The binder covered a mostly helical surface of a bacterial DUF3791 domain-containing protein, where aliphatic side chains, methionines and tyrosines lay among charged and polar groups.

Target sequence: MEANKILLQRKFARIIESLAKEAHITEEEAMGLFYTSKTYQLISQGISDLHCYADGYLVDELMLEYHLKKDIGYY

Starting minibinder, 75 residues: SARVRINLLVFENFVKELAEEYRLPEESVRRLFRVIEELMARAGEFGDGDIDDIFAYFERAVDEVIAEVEARRAQ

Backbone model:
Amino acid sequence: MEANKILLQRKFARIIESLAKEAHITEEEAMGLFYTSKTYQLISQGISDLHCYADGYLVDELMLEYHLKKDIGYY
Amino acid sequence: SARVRINLLVFENFVKELAEEYRLPEESVRRLFRVIEELMARAGEFGDGDIDDIFAYFERAVDEVIAEVEARRAQ
Repeated sequence: MEANKILLQRKFARIIESLAKEAHITEEEAMGLFYTSKTYQLISQGISDLHCYADGYLVDELMLEYHLKKDIGYY
Repeated sequence: SARVRINLLVFENFVKELAEEYRLPEESVRRLFRVIEELMARAGEFGDGDIDDIFAYFERAVDEVIAEVEARRAQ
């Protein structure tokens, strides 16, 4: 078993939680978006070491992919 | 906790990924899903501080399944 695949699942859980919070959607909706996304597909294929990117970067990519809006003015 | 539930749902998707990648037999897949179902039934007993232990328990179950499958294929 590749230990990094299991650690990646912990990262996915964090990304899904953050996406739900930032997009103001349910965790179930965020899960559906994540697992159908290009971001997930690229990570699963090992492309460009995307698994090493910060959670926030990946959440931002997901928000852009689905045209979701972040809270404005309060970073 | 809600975070525990997200992790368990992520584990379900991981089992689907493993089943495809390793071409796991149906009984191995059912065994892994049963582990997740047992954890999900007890999800209300777990807090965020238990996530590492839950992850380690799931990881051990995965390692056992992969080792058994690989051992059979080496025969």

Binder helix 1 ran along this surface. Its I6, L9 and V10 lay over a patch that included target A13, I16 and M31, its N13 and E17 met target Y35 and Y40, and its F14 and L18 rested against the target's N-terminal stretch. Binder helix 3 lay against target I6, Q9 and R10. Salt bridges joined binder R3, E21 and D52 to target E17, K5 and R10, respectively.

All structures and outcomes here were computed, and none was confirmed by experiment. Each trial mutated the best design so far, the incumbent, and was judged against it. Mutations always refer to the binder.

Trial 1, Y22I/I66L, left the binder on par with the incumbent in predicted binding. Position 22, on helix 1, had no stable contact with the target as either tyrosine or isoleucine. On helix 3, I66 had only grazed target M1, and leucine gave up that touch. Both positions appeared too peripheral for these exchanges to matter, and neither mutation was kept.

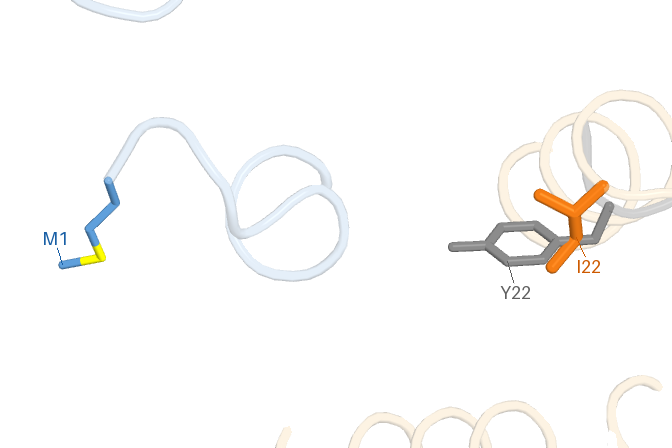
Y22I near target M1, with the old side chain in gray, the new one in orange and the target in blue. These views use one predicted model apiece and draw its polar contacts as dashes; a bond that most other predictions lack is treated as absent in the text.

In trial 2, the Y22E/F55L variant's modelled engagement with the target remained steady. F55, on helix 3, had rested against target Q9 and R10, whereas leucine met target I6 and R10. The new glutamate at 22 only brushed target K5. An aromatic ring therefore seemed dispensable at 55, but the starting design stayed the incumbent.

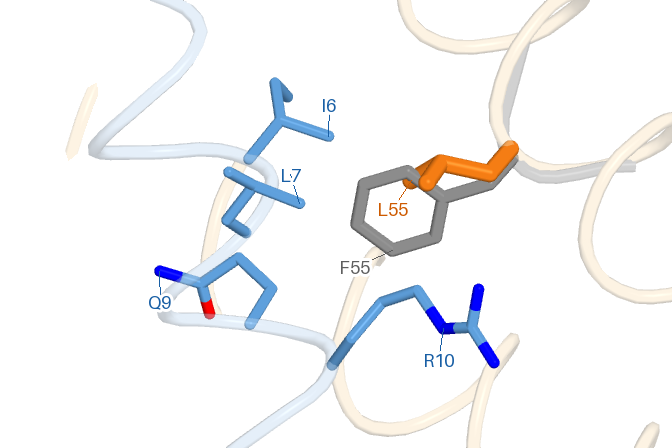
F55L beside target I6, L7, Q9 and R10.

As a result of A2Y/V10T in trial 3, predicted affinity fell sharply. On helix 1, A2 had lightly touched target E27, and V10 had sat against target Q9 and A13. The variant could not be placed on the target with confidence, so its contacts were unknown. Burying a threonine hydroxyl where valine had a methyl could have been costly, as could the bulk of tyrosine, and the trial did not separate the two.

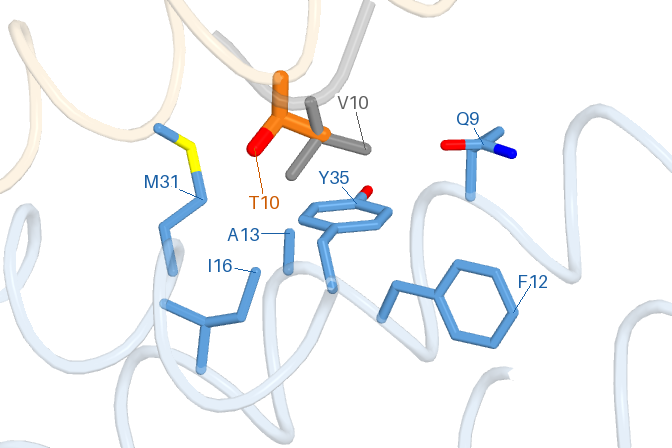
V10T among target Q9, F12, A13, I16, M31 and Y35.

Trial 4, E70R/A74R, gave a binder expected to match the incumbent. Neither of these residues near the end of helix 3 had engaged the target. Afterwards R70 just reached target E2, against which binder I66 also settled, while R74 stayed clear. The added positive charge formed no salt bridge with the target and was not retained.

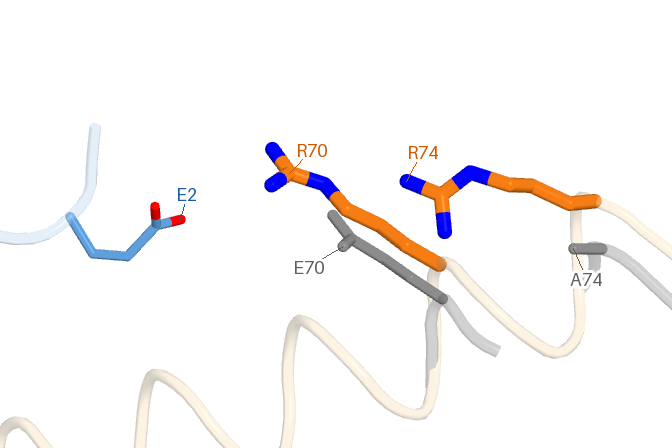
E70R and A74R with target E2.

With F14M/D48R in trial 5, computed engagement faded severely. F14, on helix 1, had nestled against target K5, I6 and Q9, while D48, on helix 3, had no lasting target contact. No reliable bound arrangement emerged for the variant. Replacing a broad, rigid ring with flexible methionine was the more obvious suspect, although the charge reversal at 48 could also have contributed.

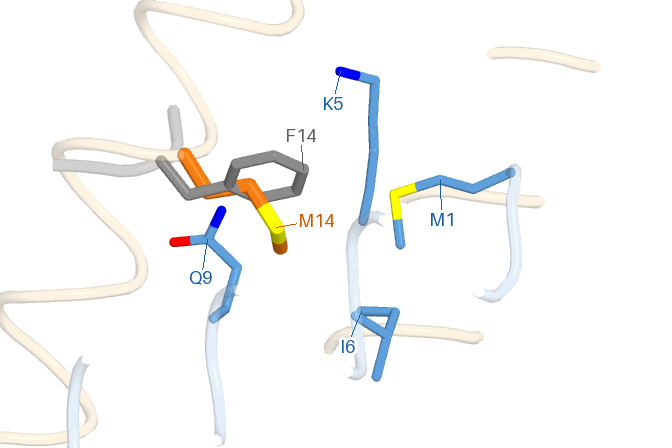
F14M with target M1, K5, I6 and Q9.

Trial 6 made the single mutation L18R, and predicted affinity dropped steeply. Leucine had made a hydrophobic contact from helix 1 to target M1. Arginine lost it and brought a positive charge close to target K5. Lost packing and repulsion between like charges together offered a plausible explanation.

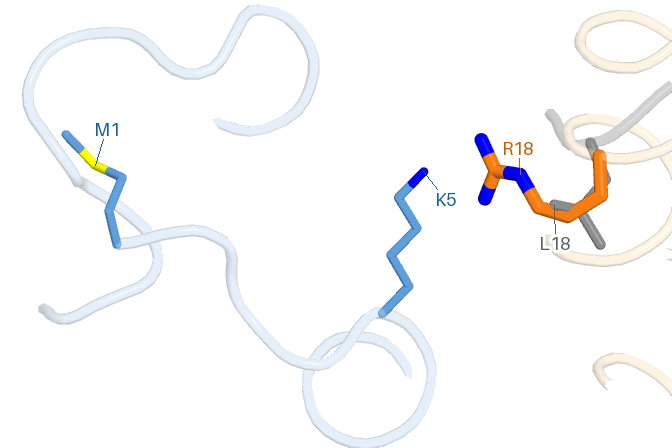
L18R next to target M1 and K5.

In trial 7, N7G/Y22V made the binder inferior to the incumbent in modelled binding. The contacts did not explain this, since position 7 skimmed target A13 before and after, and position 22 remained out of steady contact. Glycine may have loosened helix 1 by making its backbone more flexible, and valine is also a weak helix former.

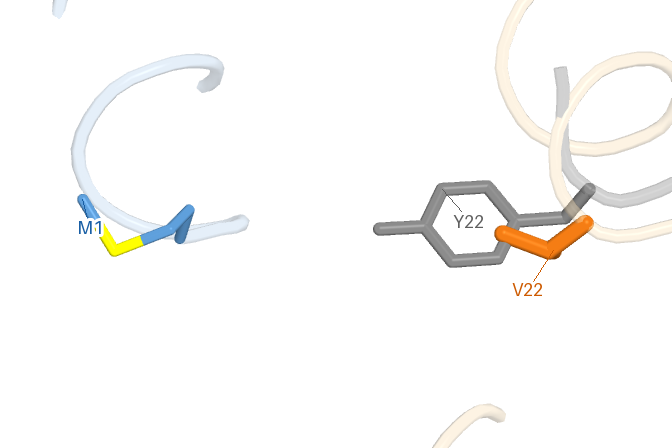
Y22V near target M1.

In trial 8, the I6L variant's predicted engagement intensified. The isoleucine on helix 1 had contacted target A13, I16, E17 and E27. Leucine kept target I16 and E17 and reached M31 in place of the others, suggesting that branching farther from the backbone fitted this hydrophobic patch better. Leucine's greater preference for helices may also have helped. Elsewhere, binder F11 met target Q9, binder F55 shifted from target Q9 to L7, and binder V62 met target I6. This variant became the incumbent.

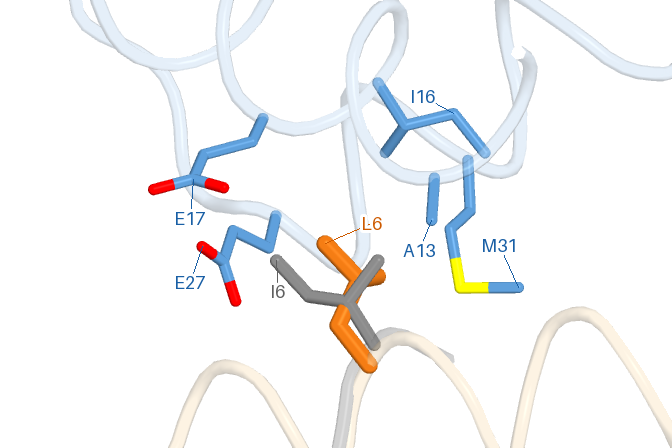
I6L against target A13, I16, E17, E27 and M31.

As a result of F33S/F55Q in trial 9, computed affinity increased. F55 had lain against target I6, L7 and R10, and glutamine preserved the packing with I6 and R10 while adding a hydrogen bond to that arginine. Binder I51 also came against target R10 and binder L6 against target A13, though binder V62 left target I6. Position 33, on helix 2, stayed off the interface. An amide plausibly suited the charged neighbourhood better than a phenyl ring, but an indirect effect of F33S could not be excluded. Both mutations were carried forward with I6L.

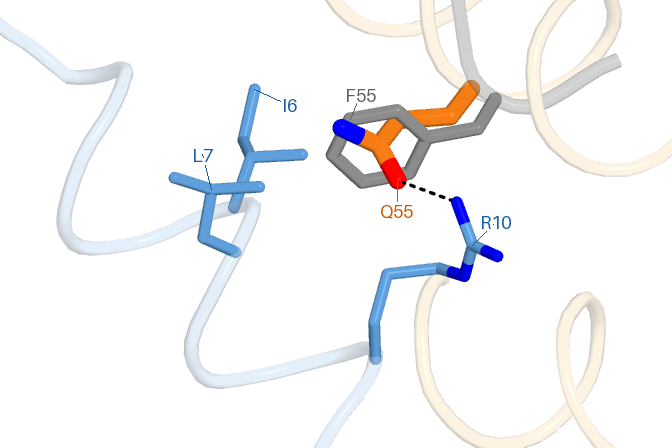
F55Q beside target I6, L7 and R10.

Trial 10, N13S/I66V, left the binder far below the incumbent in predicted binding. Serine at 13 still touched target Y35, as asparagine had, and valine at 66 lost only a marginal contact with target M1. Nearby, binder E17 stopped packing against target Y40, while binder L18 gained contact with target M1. The shorter side chain at 13 may have supported the tyrosine region less well, though these modest shifts only partly accounted for so large a loss.

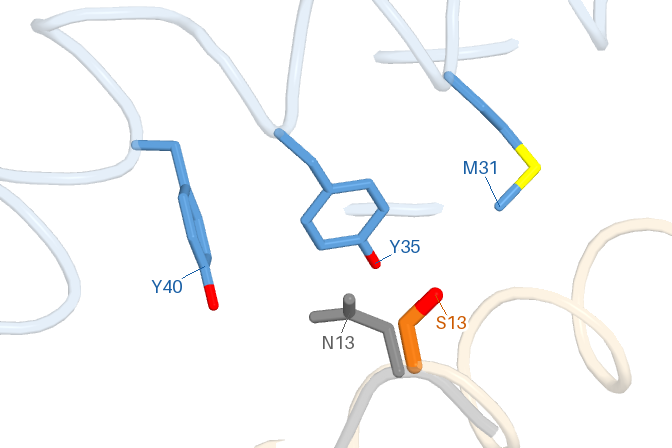
N13S with target M31, Y35 and Y40.

The A2S variant of trial 11 showed essentially unchanged engagement in the prediction. Alanine and serine alike sat at the start of helix 1, just within reach of target E27. A small polar group was apparently acceptable at this rim but found no new partner, and the incumbent stood.

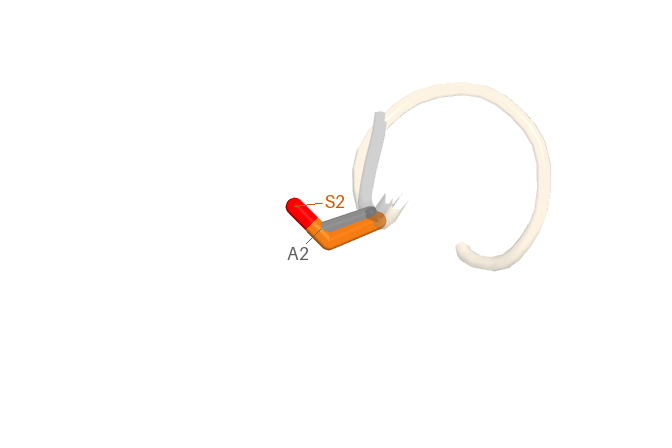
A2S, with no target residue near enough to be drawn.

Following L9Y/E17I in trial 12, expected affinity decreased greatly. Tyrosine at 9 remained against target M31, where leucine had been. Binder E17 had both packed against target Y40 and hydrogen-bonded to it, whereas isoleucine, which has no side-chain acceptor for the phenolic hydroxyl, scarcely reached it. That loss was the clearest candidate, although the larger residue at 9 might have shared responsibility.

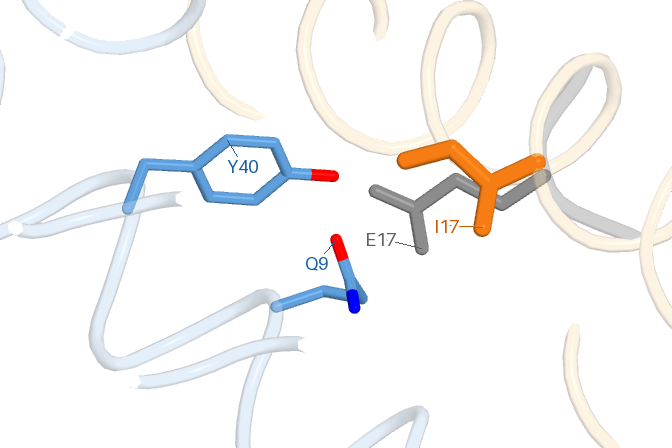
E17I near target Q9 and Y40.

Trial 13, F14Y, put the binder level with the incumbent in computed binding. Tyrosine lay against target K5, I6 and Q9 just as phenylalanine had. The site thus seemed to accommodate a hydroxyl without profiting from it, consistent with the aromatic ring doing the work. Phenylalanine was retained.

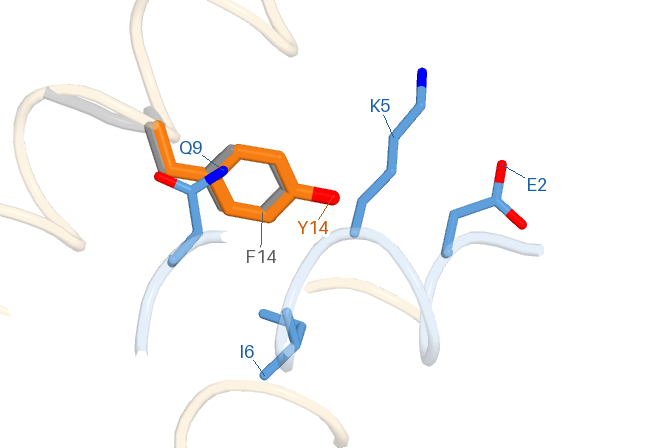
F14Y among target E2, K5, I6 and Q9.

In trial 14, the F11L/V62A variant's modelled engagement strengthened. F11, on helix 1, had leaned on target Q9, whereas leucine only grazed target I6 and Q9. On helix 3, V62 had no steady contact in the incumbent, and alanine lightly touched target M1. The gains appeared elsewhere, as binder E17 formed a hydrogen bond to target Q9 and binder L18 closed against target M1, although binder Q55 lost its hydrogen bond to target R10. The smaller side chains may have let the helices settle more favorably on the target. Neither was tested alone, and both entered the incumbent.

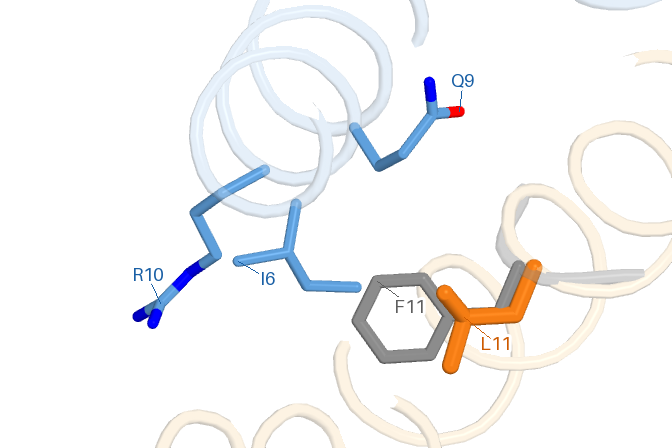
F11L beside target I6, Q9 and R10.

With L6N/D63F in trial 15, predicted affinity fell a long way. Binder L6 had covered target A13, I16, E17 and M31, and asparagine exchanged that packing for a hydrogen bond to the backbone of target A13. On helix 3, D63 had hydrogen-bonded to the backbone of target M1, a residue that phenylalanine merely brushed. The hydrogen bonds from binder N13 to target Y40 and from binder E17 to target Q9 also disappeared. Each mutation seemed to put the opposite chemistry where the original had fitted, and new packing around target M1 and Q9 did not compensate.

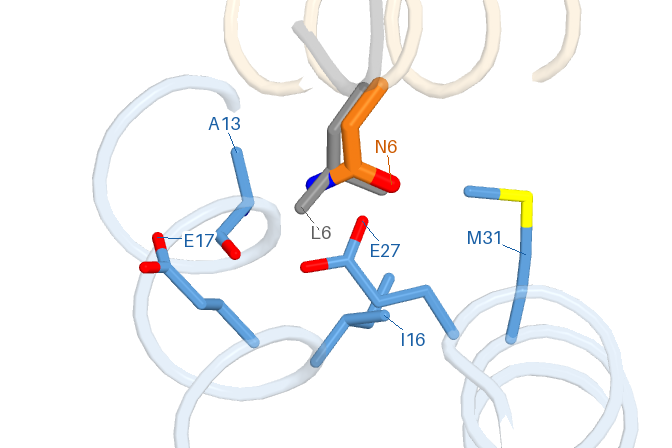
L6N against target A13, I16, E17, E27 and M31.

Trial 16, N7F, was predicted to bind about as well as the incumbent. Asparagine had been at the edge of contact with target R10 and A13, and phenylalanine lay against target Q9 and R10. Binder R3 added packing with target E17, and binder Q55 recovered its hydrogen bond to target R10. The extra contacts brought no evident advantage, so the mutation was not kept.

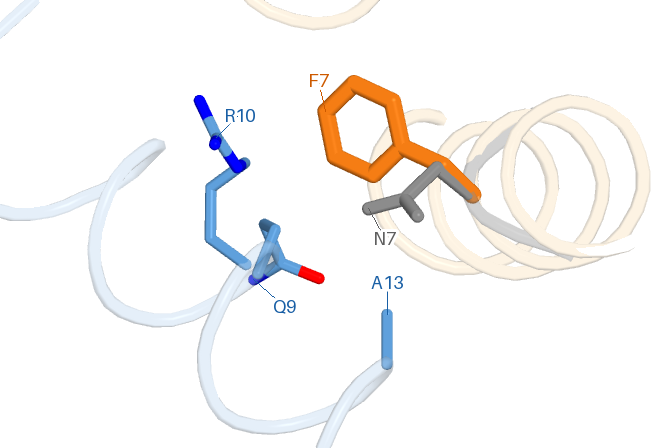
N7F with target Q9, R10 and A13.

In trial 17, the N13W/L18Y variant's computed engagement weakened drastically. Tryptophan at 13 stayed against target Y35 but lacked asparagine's hydrogen bond to target Y40, and tyrosine at 18 rested on target K5 instead of M1. Binder F14 left target M1 and met L8 and F12, binder L6 lost target M31, and binder E17 lost its hydrogen bond to target Q9. Changes spread so widely suggested that one or both bulky rings had displaced helix 1.

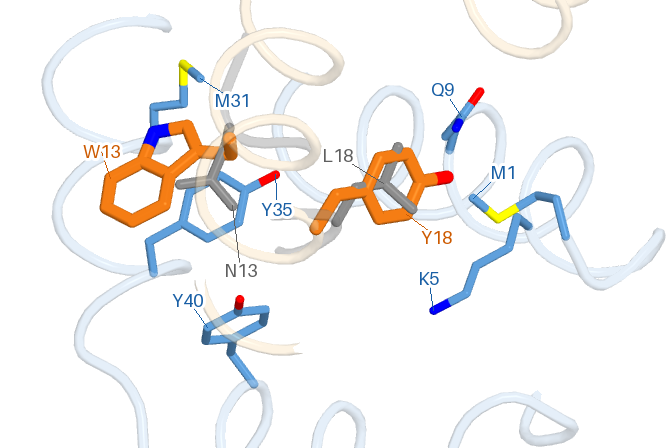
N13W and L18Y with target M1, K5, Q9, M31, Y35 and Y40.

The best design overall was that of trial 14, carrying I6L/F11L/F33S/F55Q/V62A. Its predicted binding was far better than that of the start, and its interface was modelled with confidence.

Final sequence: SARVRLNLLVLENFVKELAEEYRLPEESVRRLSRVIEELMARAGEFGDGDIDDIQAYFERAADEVIAEVEARRAQ

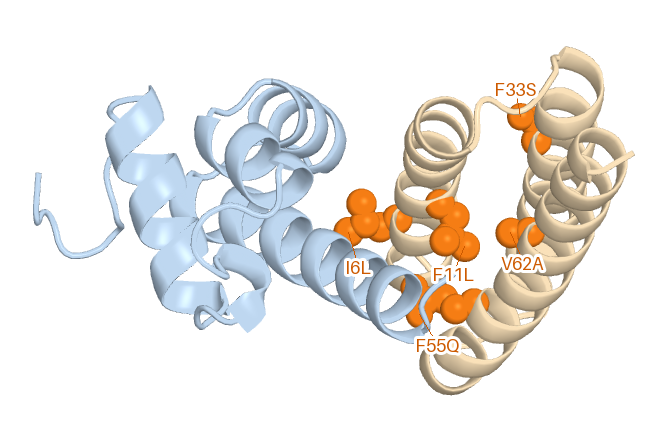
The whole final complex, with the target in pale blue, the binder in pale orange and the side chains that differ from the start as orange spheres.

The predictions favored an interface carried mainly by binder helix 1. Its hydrophobic side called for leucine at 6 over target A13, I16 and M31, with L9 and V10 alongside, an aromatic ring at 14 against target K5, I6 and Q9, and leucine at 18 on target M1. Target Y35 and Y40 were best served by the binder's polar N13 and E17, both able to hydrogen-bond to Y40. On helix 3, the favored arrangement placed I51, D52 and Q55 around target R10, with E59 against target M1 and I6 and D63 bonded to the backbone of target M1. The salt bridges from binder R3, E21 and D52 persisted, though they were never tested by mutation. Smaller side chains at binder 11 and 62 were favored as a pair, while added arginines at 70 and 74 offered nothing.

The clearest thing to avoid, by these predictions, was a positive charge at binder 18 beside target K5. Less certainly, because each came with a second mutation, they also disfavored polar residues at binder 6 or 10, glycine at 7, methionine at 14, a much smaller or larger residue at 13, a nonpolar one at 17 or 63, and tyrosine at 2, 9 or 18.